# Reading a nanobody interface on a host attachment protein

The starting design is a 117-residue nanobody that sits across helices and a neighbouring strand of its target, a host attachment protein from Paracoccaceae.

Target sequence: MVREGMKTRRNMILVAAERDLRLLVADGSDEPIKELRHVRAADLDRAASDGLRLGRFPKLIADFVESEWRKGGYDRLTLVAGAQMLRDMRQELPDRLRDRIAAVLDREMIDRPLRDIAGQLRAVHAI

Starting nanobody: QVQLQESGGGLVQAGGSLRLSCAASGSIDSLNIFGWYRQAPGKQRELVAVIFVRDTFYADSVKGRFTISRDNAKNTVYLQMDSLRPEDTAVYYCNAIEFGPEPKSYWGQGTQVTVSS

Predicted complex (target, then binder):
Amino acid sequence: MVREGMKTRRNMILVAAERDLRLLVADGSDEPIKELRHVRAADLDRAASDGLRLGRFPKLIADFVESEWRKGGYDRLTLVAGAQMLRDMRQELPDRLRDRIAAVLDREMIDRPLRDIAGQLRAVHAI
Amino acid sequence: QVQLQESGGGLVQAGGSLRLSCAASGSIDSLNIFGWYRQAPGKQRELVAVIFVRDTFYADSVKGRFTISRDNAKNTVYLQMDSLRPEDTAVYYCNAIEFGPEPKSYWGQGTQVTVSS
Repeated sequence: MVREGMKTRRNMILVAAERDLRLLVADGSDEPIKELRHVRAADLDRAASDGLRLGRFPKLIADFVESEWRKGGYDRLTLVAGAQMLRDMRQELPDRLRDRIAAVLDREMIDRPLRDIAGQLRAVHAI
Repeated sequence: QVQLQESGGGLVQAGGSLRLSCAASGSIDSLNIFGWYRQAPGKQRELVAVIFVRDTFYADSVKGRFTISRDNAKNTVYLQMDSLRPEDTAVYYCNAIEFGPEPKSYWGQGTQVTVSS
């Protein structure tokens, strides 16, 4: 539901690991971060078994992220992942999304609760 | 709540073509993966084709003959079936998966495809 004032610019936060993506959103410094999507490679494997044997998770999630970006009034992108996954995501994201990367945290946080992720992002002024 | 409605099934001669449609309605903004499955009498339901965003995957038995596609403006997924064979006879089901914090799967009621010799 869209409310008056809900057109604030939003930070899309991608917490990624080799086989897992959490897509989070932050609307402002006083709002808690929210988890909107959780894409697990295992769920994709169940839906498209032979296809994901050949697939490249960073490519698939880059396409997914672009699709989600178009839906929702985001103005910046924050990446949280280990070094290899950060490299893979940068290679696969389209230029216009790469240009919107405002913060990068080189840390494995896929299994952390949202409170911990928010704390780390605030500590580095990414949110 | 998501509803999926298949259409386009029917009787067709071997070598012919059909196009199945799956219209999605309801809270559809979170639907990220669509698939077509089929089930022949006495057999297990099997994957036919999947589209995730714009990436497509096909069962070996249909590669080169079937094409899955998505029209985002109409919230509709299609299965173009060419060079149909009698072994393609089955009920075809549309499936969609929502990747919220908890994944959720939706199914249509199915549409019959019958391929005669």

Numbering runs sequentially along each chain and follows no antibody scheme. CDR1 lies by the target's Phe64 and Glu68, CDR2 covers the helical surface around Leu44, Leu60 and Asp63, and CDR3 follows the strand at His38. Framework residues meet the target's Ala47 and Ala48.

All structures here are predictions, and every effect on binding is a computed judgment of the modelled interface, not a measurement. Each variant is built on the current lead, the best design so far, and compared with it.

## The CDR2 face and the CDR3 backbone

What does F52V/F57Y do to the starting design? The binder's Phe52 packs on the target's Leu44, Leu60 and Phe64, and its Phe57 on Ala48 and Gly51. The variant underperforms badly in silico, with no reliable pose. Valine may leave the hydrophobic patch underfilled, though the new hydroxyl at 57 could also be responsible.

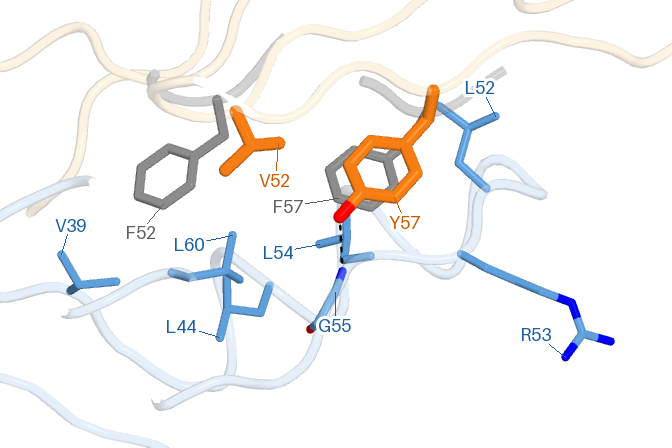
F52V/F57Y near target Leu44, Leu54 and Leu60, with old side chains gray, new ones orange and target residues blue. Throughout, dashed lines are the polar contacts of just the one model drawn; the text counts only contacts that most of the models share.

How does F57V/P101F fare? The binder's Phe57 rests on the target's Ala48 and Gly51, while Pro101 in CDR3 touches Glu35. The result is a large predicted loss, and the nanobody cannot be placed with confidence. Either the missing ring at 57 or a bulkier, less constrained CDR3 might account for it.

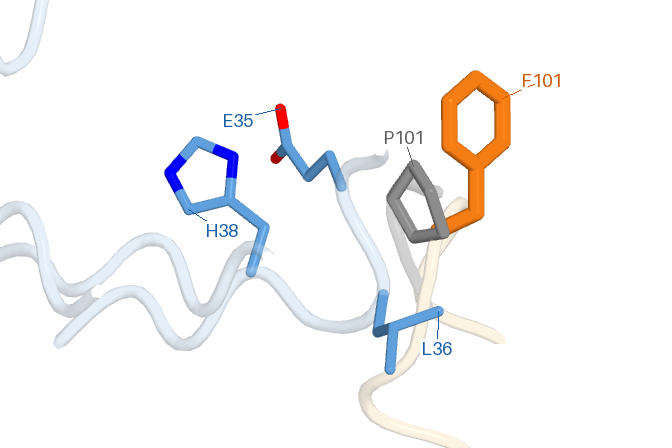
P101F, laid onto the earlier pose, beside target Glu35, Leu36 and His38.

What follows from F52Y/G100E? The binder's Phe52 occupies the hydrophobic patch, and Gly100 hydrogen-bonds backbone to backbone with the target's His38. This pair is expected to hurt severely and yields no trustworthy pose. A hydroxyl may be hard to bury at 52, and position 100 may lack room for a side chain.

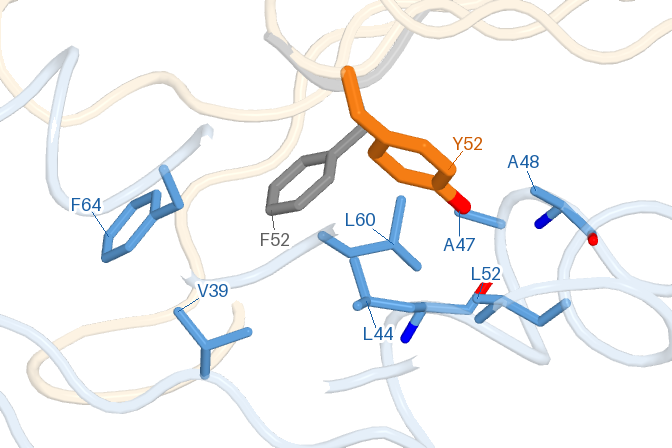
F52Y, laid onto the earlier pose, among target Leu44, Leu60 and Phe64.

And F57L/G100P? These replace the binder's ring over target Ala48 and its glycine paired with His38. The variant is far inferior by the score, its placement uncertain, so the starting design remains the current lead. Proline has no amide hydrogen and restricts the backbone, which could disrupt strand pairing, but the leucine's share is unknown.

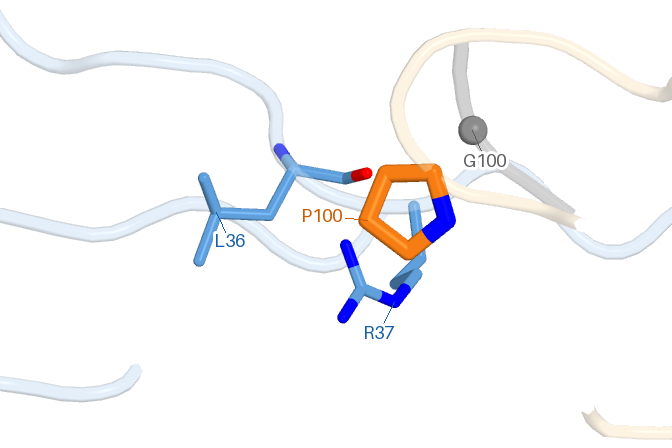
G100P, laid onto the earlier pose, next to target Leu36 and Arg37.

## Polar contacts across the loops

What happens with N32D alone? Asn32 in CDR1 packs on the target's Phe64 and hydrogen-bonds to Glu68. The mutation brings a predicted gain and becomes the current lead. Asp32 stays against Phe64 and forms a salt bridge with the target's Arg37, which also gains a backbone hydrogen bond from the binder's Ser30. Engaging this arginine apparently outweighs placing a negative charge near Glu68.

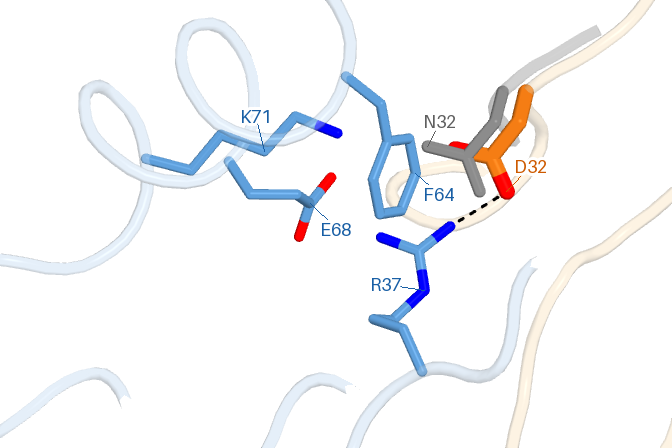
N32D with target Arg37, Phe64, Glu68 and Lys71.

How does R54Y/F99D compare? The binder's Arg54 forms salt bridges with the target's Asp63 and Glu66, though it lies near the positive Lys59 and Arg70. Phe99 in CDR3 bonds through its backbone to target Arg37 and His38, and packs on Val39, Asp43 and Leu44. A heavy loss is predicted, with no dependable pose. Plausibly both mutations cost something: one removes salt bridges, and the other puts an acid on a largely nonpolar spot beside Asp43.

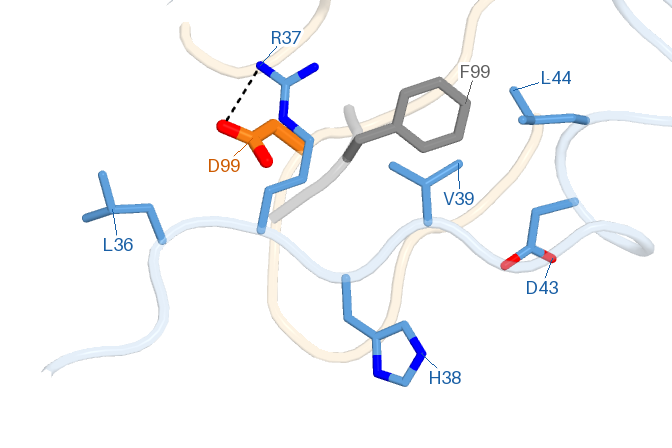
F99D near target His38, Val39, Asp43 and Leu44.

What about I33L/D55H? The binder's Ile33 touches the target's Ala47. Its Asp55 packs on Leu60 and forms a salt bridge with Lys59, but sits close to the like-charged Asp63. The variant outperforms the current lead in silico and replaces it. Leu33 keeps the Ala47 contact, while His55 packs on the target's Leu54, Lys59, Leu60 and Asp63 and hydrogen-bonds to that aspartate. Turning repulsion into a hydrogen bond is an attractive explanation, although neither mutation is tried alone.

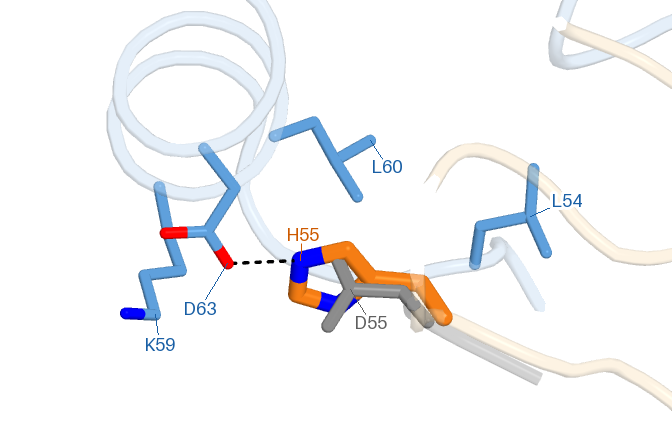
D55H among target Leu54, Lys59, Leu60 and Asp63.

## CDR3 and the edges of the site

What is the effect of I97L/P103T? In CDR3, Ile97 has no consistent target contact, and Pro103 only grazes the target's Arg40 and Asp43. The pair is expected to help, and both mutations join the current lead. Thr103 hydrogen-bonds to Arg40 and Asp43 and packs on the latter, whereas Leu97 just brushes Asp43 and Ala47. A small hydroxyl-bearing side chain probably suits this charged pair, though the leucine may contribute too.

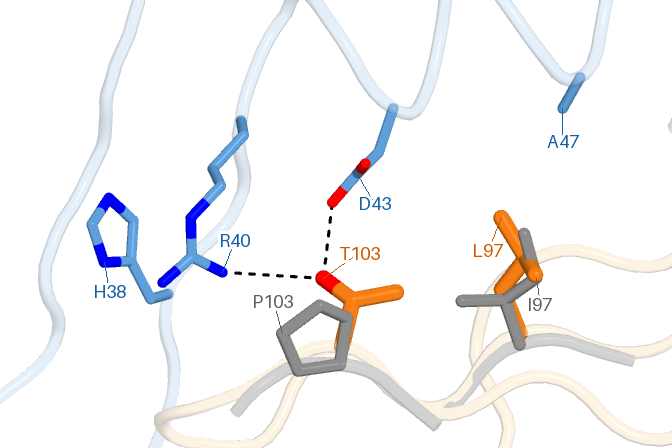
I97L/P103T with target His38, Arg40, Asp43 and Ala47.

Where does F57W/P101N land? The binder's Phe57 now packs on the target's Ala48 and Arg53. Its Pro101 packs on Glu35 and Leu36, with a backbone hydrogen bond to Arg40. The variant is inferior by the score. Trp57 touches the target's Leu52 instead, and Asn101 keeps only the backbone bond. Hydrogen bonds from the binder's Tyr37 to Ala47 and Phe99 to Arg37 also disappear. Poorer packing at either mutated site could be the cause.

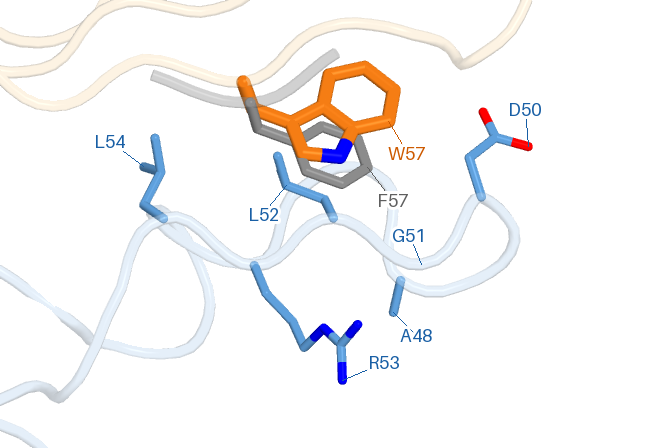
F57W near target Ala48, Leu52 and Arg53.

What does S30G change? Ser30 in CDR1 makes a backbone hydrogen bond to the target's Arg37. Predicted binding is about the same, and the current lead stands. Gly30 has no lasting contact, which suggests that this peripheral bond adds little.

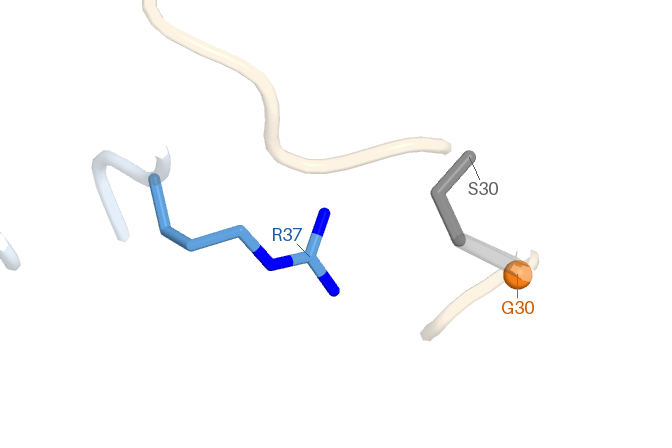
S30G beside target Arg37.

## Side chains facing the target's helices

How is R54K received? In the current lead, the binder's Arg54 forms a salt bridge with the target's Asp63 and lies near Lys59. The variant performs much like the current lead in silico and is not adopted. Lys54 keeps the bridge and packs on Asp63, so either positive side chain seems to serve. The bond from the binder's Tyr37 to target Ala47 drops out at no evident cost.

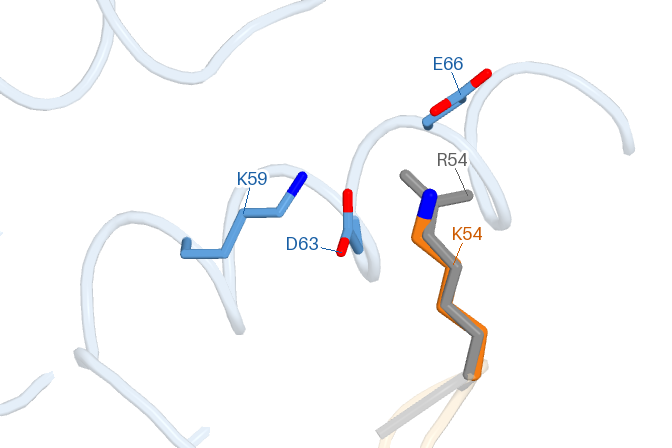
R54K with target Lys59, Asp63 and Glu66.

What comes of D32F/H55L? The binder's Asp32 pairs with the target's Arg37, and His55 hydrogen-bonds to Asp63 while packing on Leu54, Lys59 and Leu60. The predicted loss is large. Phe32 packs on the target's Arg37, Phe64 and Glu68, and Leu55 on its Leu52, Arg56 and Leu60. Nonpolar contact apparently cannot replace the salt bridge and hydrogen bond, although the two losses cannot be weighed separately.

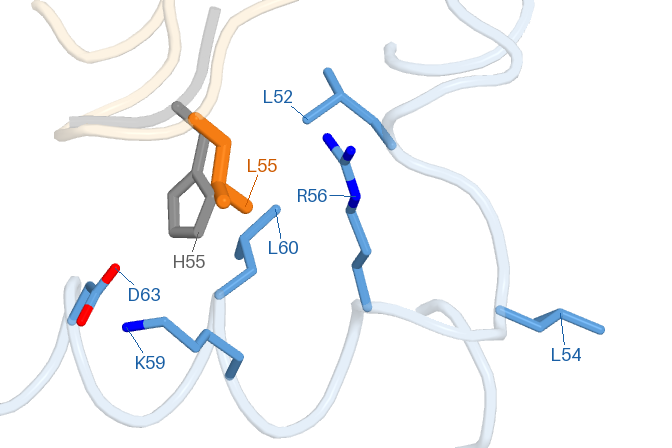
H55L near target Leu52, Arg56, Leu60 and Asp63.

What does H55W do by itself? The binder's His55 sits among the target's Leu54, Lys59, Leu60 and Asp63. Tryptophan underperforms in silico. It still hydrogen-bonds to Asp63 but no longer packs on it, and the binder's Val50 loses touch with target Leu54. The larger ring may fit less snugly, so the hydrogen bond alone seems insufficient.

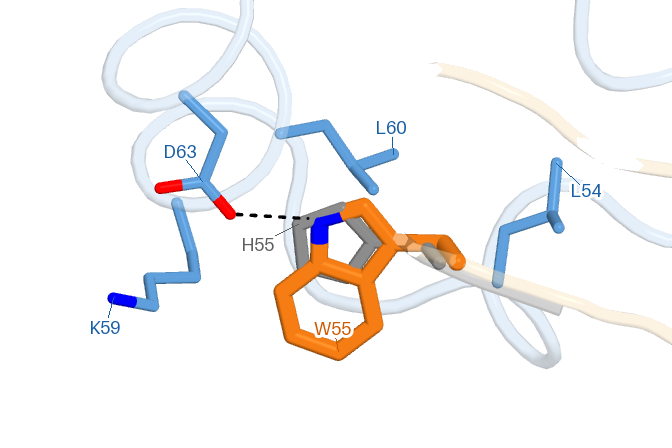
H55W among target Leu54, Lys59, Leu60 and Asp63.

And H55Y/T103S? The binder's His55 occupies that same niche, while Thr103 bonds to the target's Arg40 and Asp43 and packs on Asp43. This combination is expected to hurt. Tyr55 hydrogen-bonds to Asp63 and the Lys59 backbone but leaves the target's Leu54. Ser103 keeps its hydrogen bonds without the packing. Since the polar contacts survive, a looser fit at either position is the likelier reason.

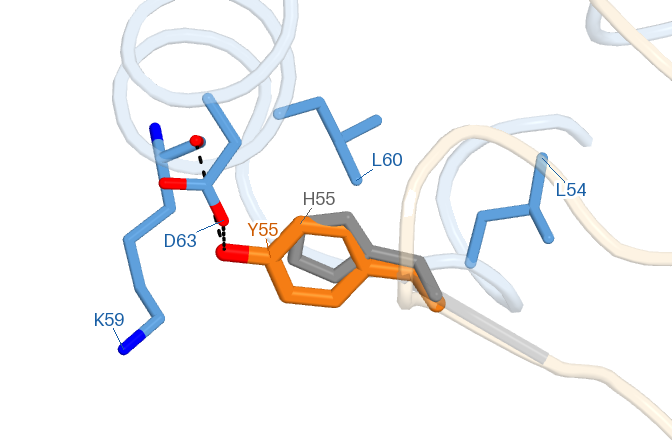
H55Y with target Leu54, Lys59, Leu60 and Asp63.

## Along the target's strand and loop

How does V50Y/G100W fare? The binder's Val50 packs on Leu54 in a target loop, and Gly100 pairs with the backbone of target His38. The variant is far inferior by the score, and the pose shifts. Tyr50 contacts the target's Leu52, Arg53 and Leu54. Trp100 packs on Glu35, Arg37 and His38 but loses the backbone pairing, and the binder's Leu33 and Tyr37 let go of Ala47. The added bulk probably pushes the nanobody out of its seat.

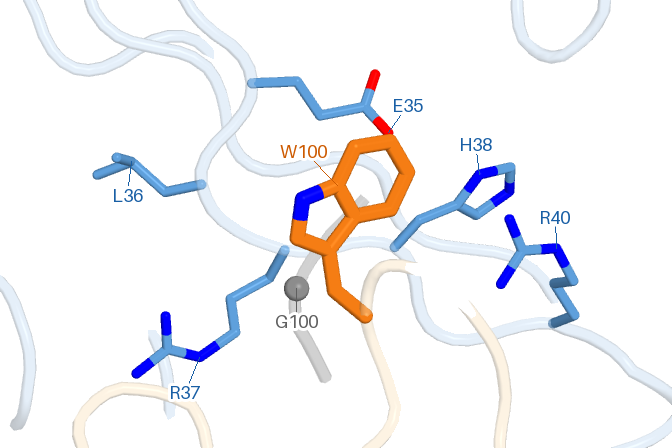
G100W along target Glu35, Arg37 and His38.

What results from D32N/T103R? The binder's Asp32 holds the target's Arg37, and Thr103 links Arg40 and Asp43. The outcome is a predicted loss. Asn32 only packs on Phe64, while Arg103 gains a salt bridge with Asp43 but brings positive charge close to Arg40. Binder contacts with Ala47 and Ala48 also slip. Giving up Asp32 fits the earlier single mutation, so the arginine's own effect is unclear.

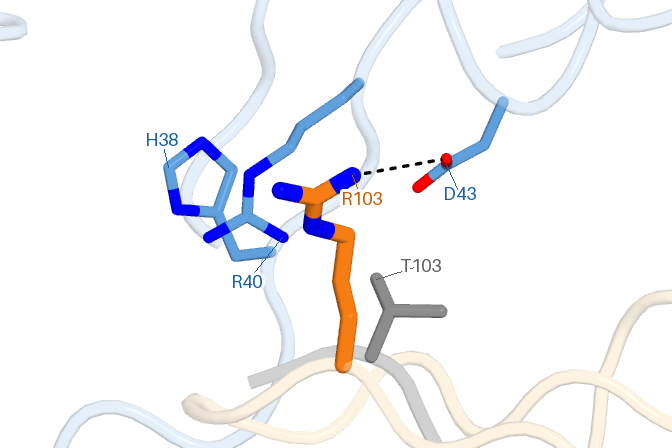
T103R beside target His38, Arg40 and Asp43.

What does E102T do? Glu102 in CDR3 makes only glancing contact with the target's Arg40. The computed result is essentially unchanged, and the mutation is not kept. Thr102 is equally marginal, suggesting that this position contributes little directly.

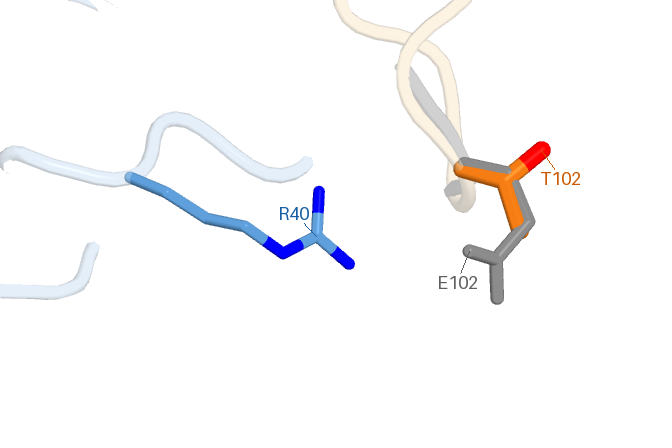
E102T near target Arg40.

## The complete interface

The best design overall carries N32D/I33L/D55H/I97L/P103T. It far outperforms the starting design in silico, and its interface is predicted with confidence.

Final nanobody: QVQLQESGGGLVQAGGSLRLSCAASGSIDSLDLFGWYRQAPGKQRELVAVIFVRHTFYADSVKGRFTISRDNAKNTVYLQMDSLRPEDTAVYYCNALEFGPETKSYWGQGTQVTVSS

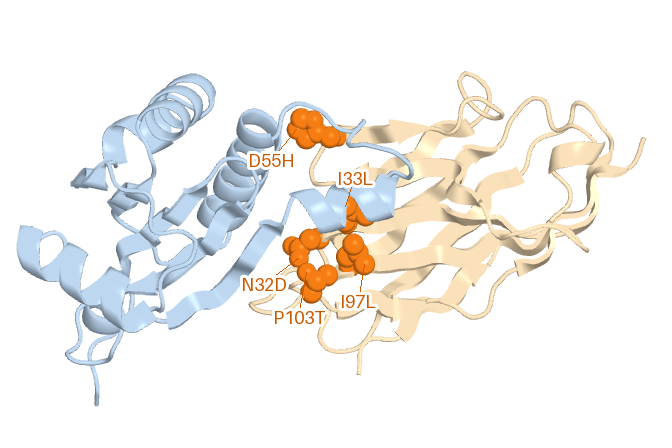
The final complex, with the target pale blue, the binder pale orange and side chains that differ from the start as orange spheres.

The predictions favor a hydrophobic centre, with the binder's Phe52 on target Leu44, Leu60 and Phe64, Phe99 on Val39 and Leu44, and Phe57 on Ala48. They also favor Gly100 and Pro101 along the target's strand, keeping the backbone pairing with His38. Every variant altering these positions falls behind, though each carries two mutations, so individual requirements remain inferred.

Around that centre, the predictions favor well-fitted polar groups on the binder: aspartate at 32 for target Arg37, arginine or lysine at 54 and histidine at 55 for Asp63, and threonine at 103 for Arg40 and Asp43. The leucines at 33 and 97 accompany predicted gains without being isolated, and binder positions 30 and 102 tolerate the substitutions tried.

The changes to avoid, by these predictions, are thinning or polarizing the aromatic centre, replacing Gly100, enlarging the ring at 55, and trading matched polar contacts for hydrophobic bulk.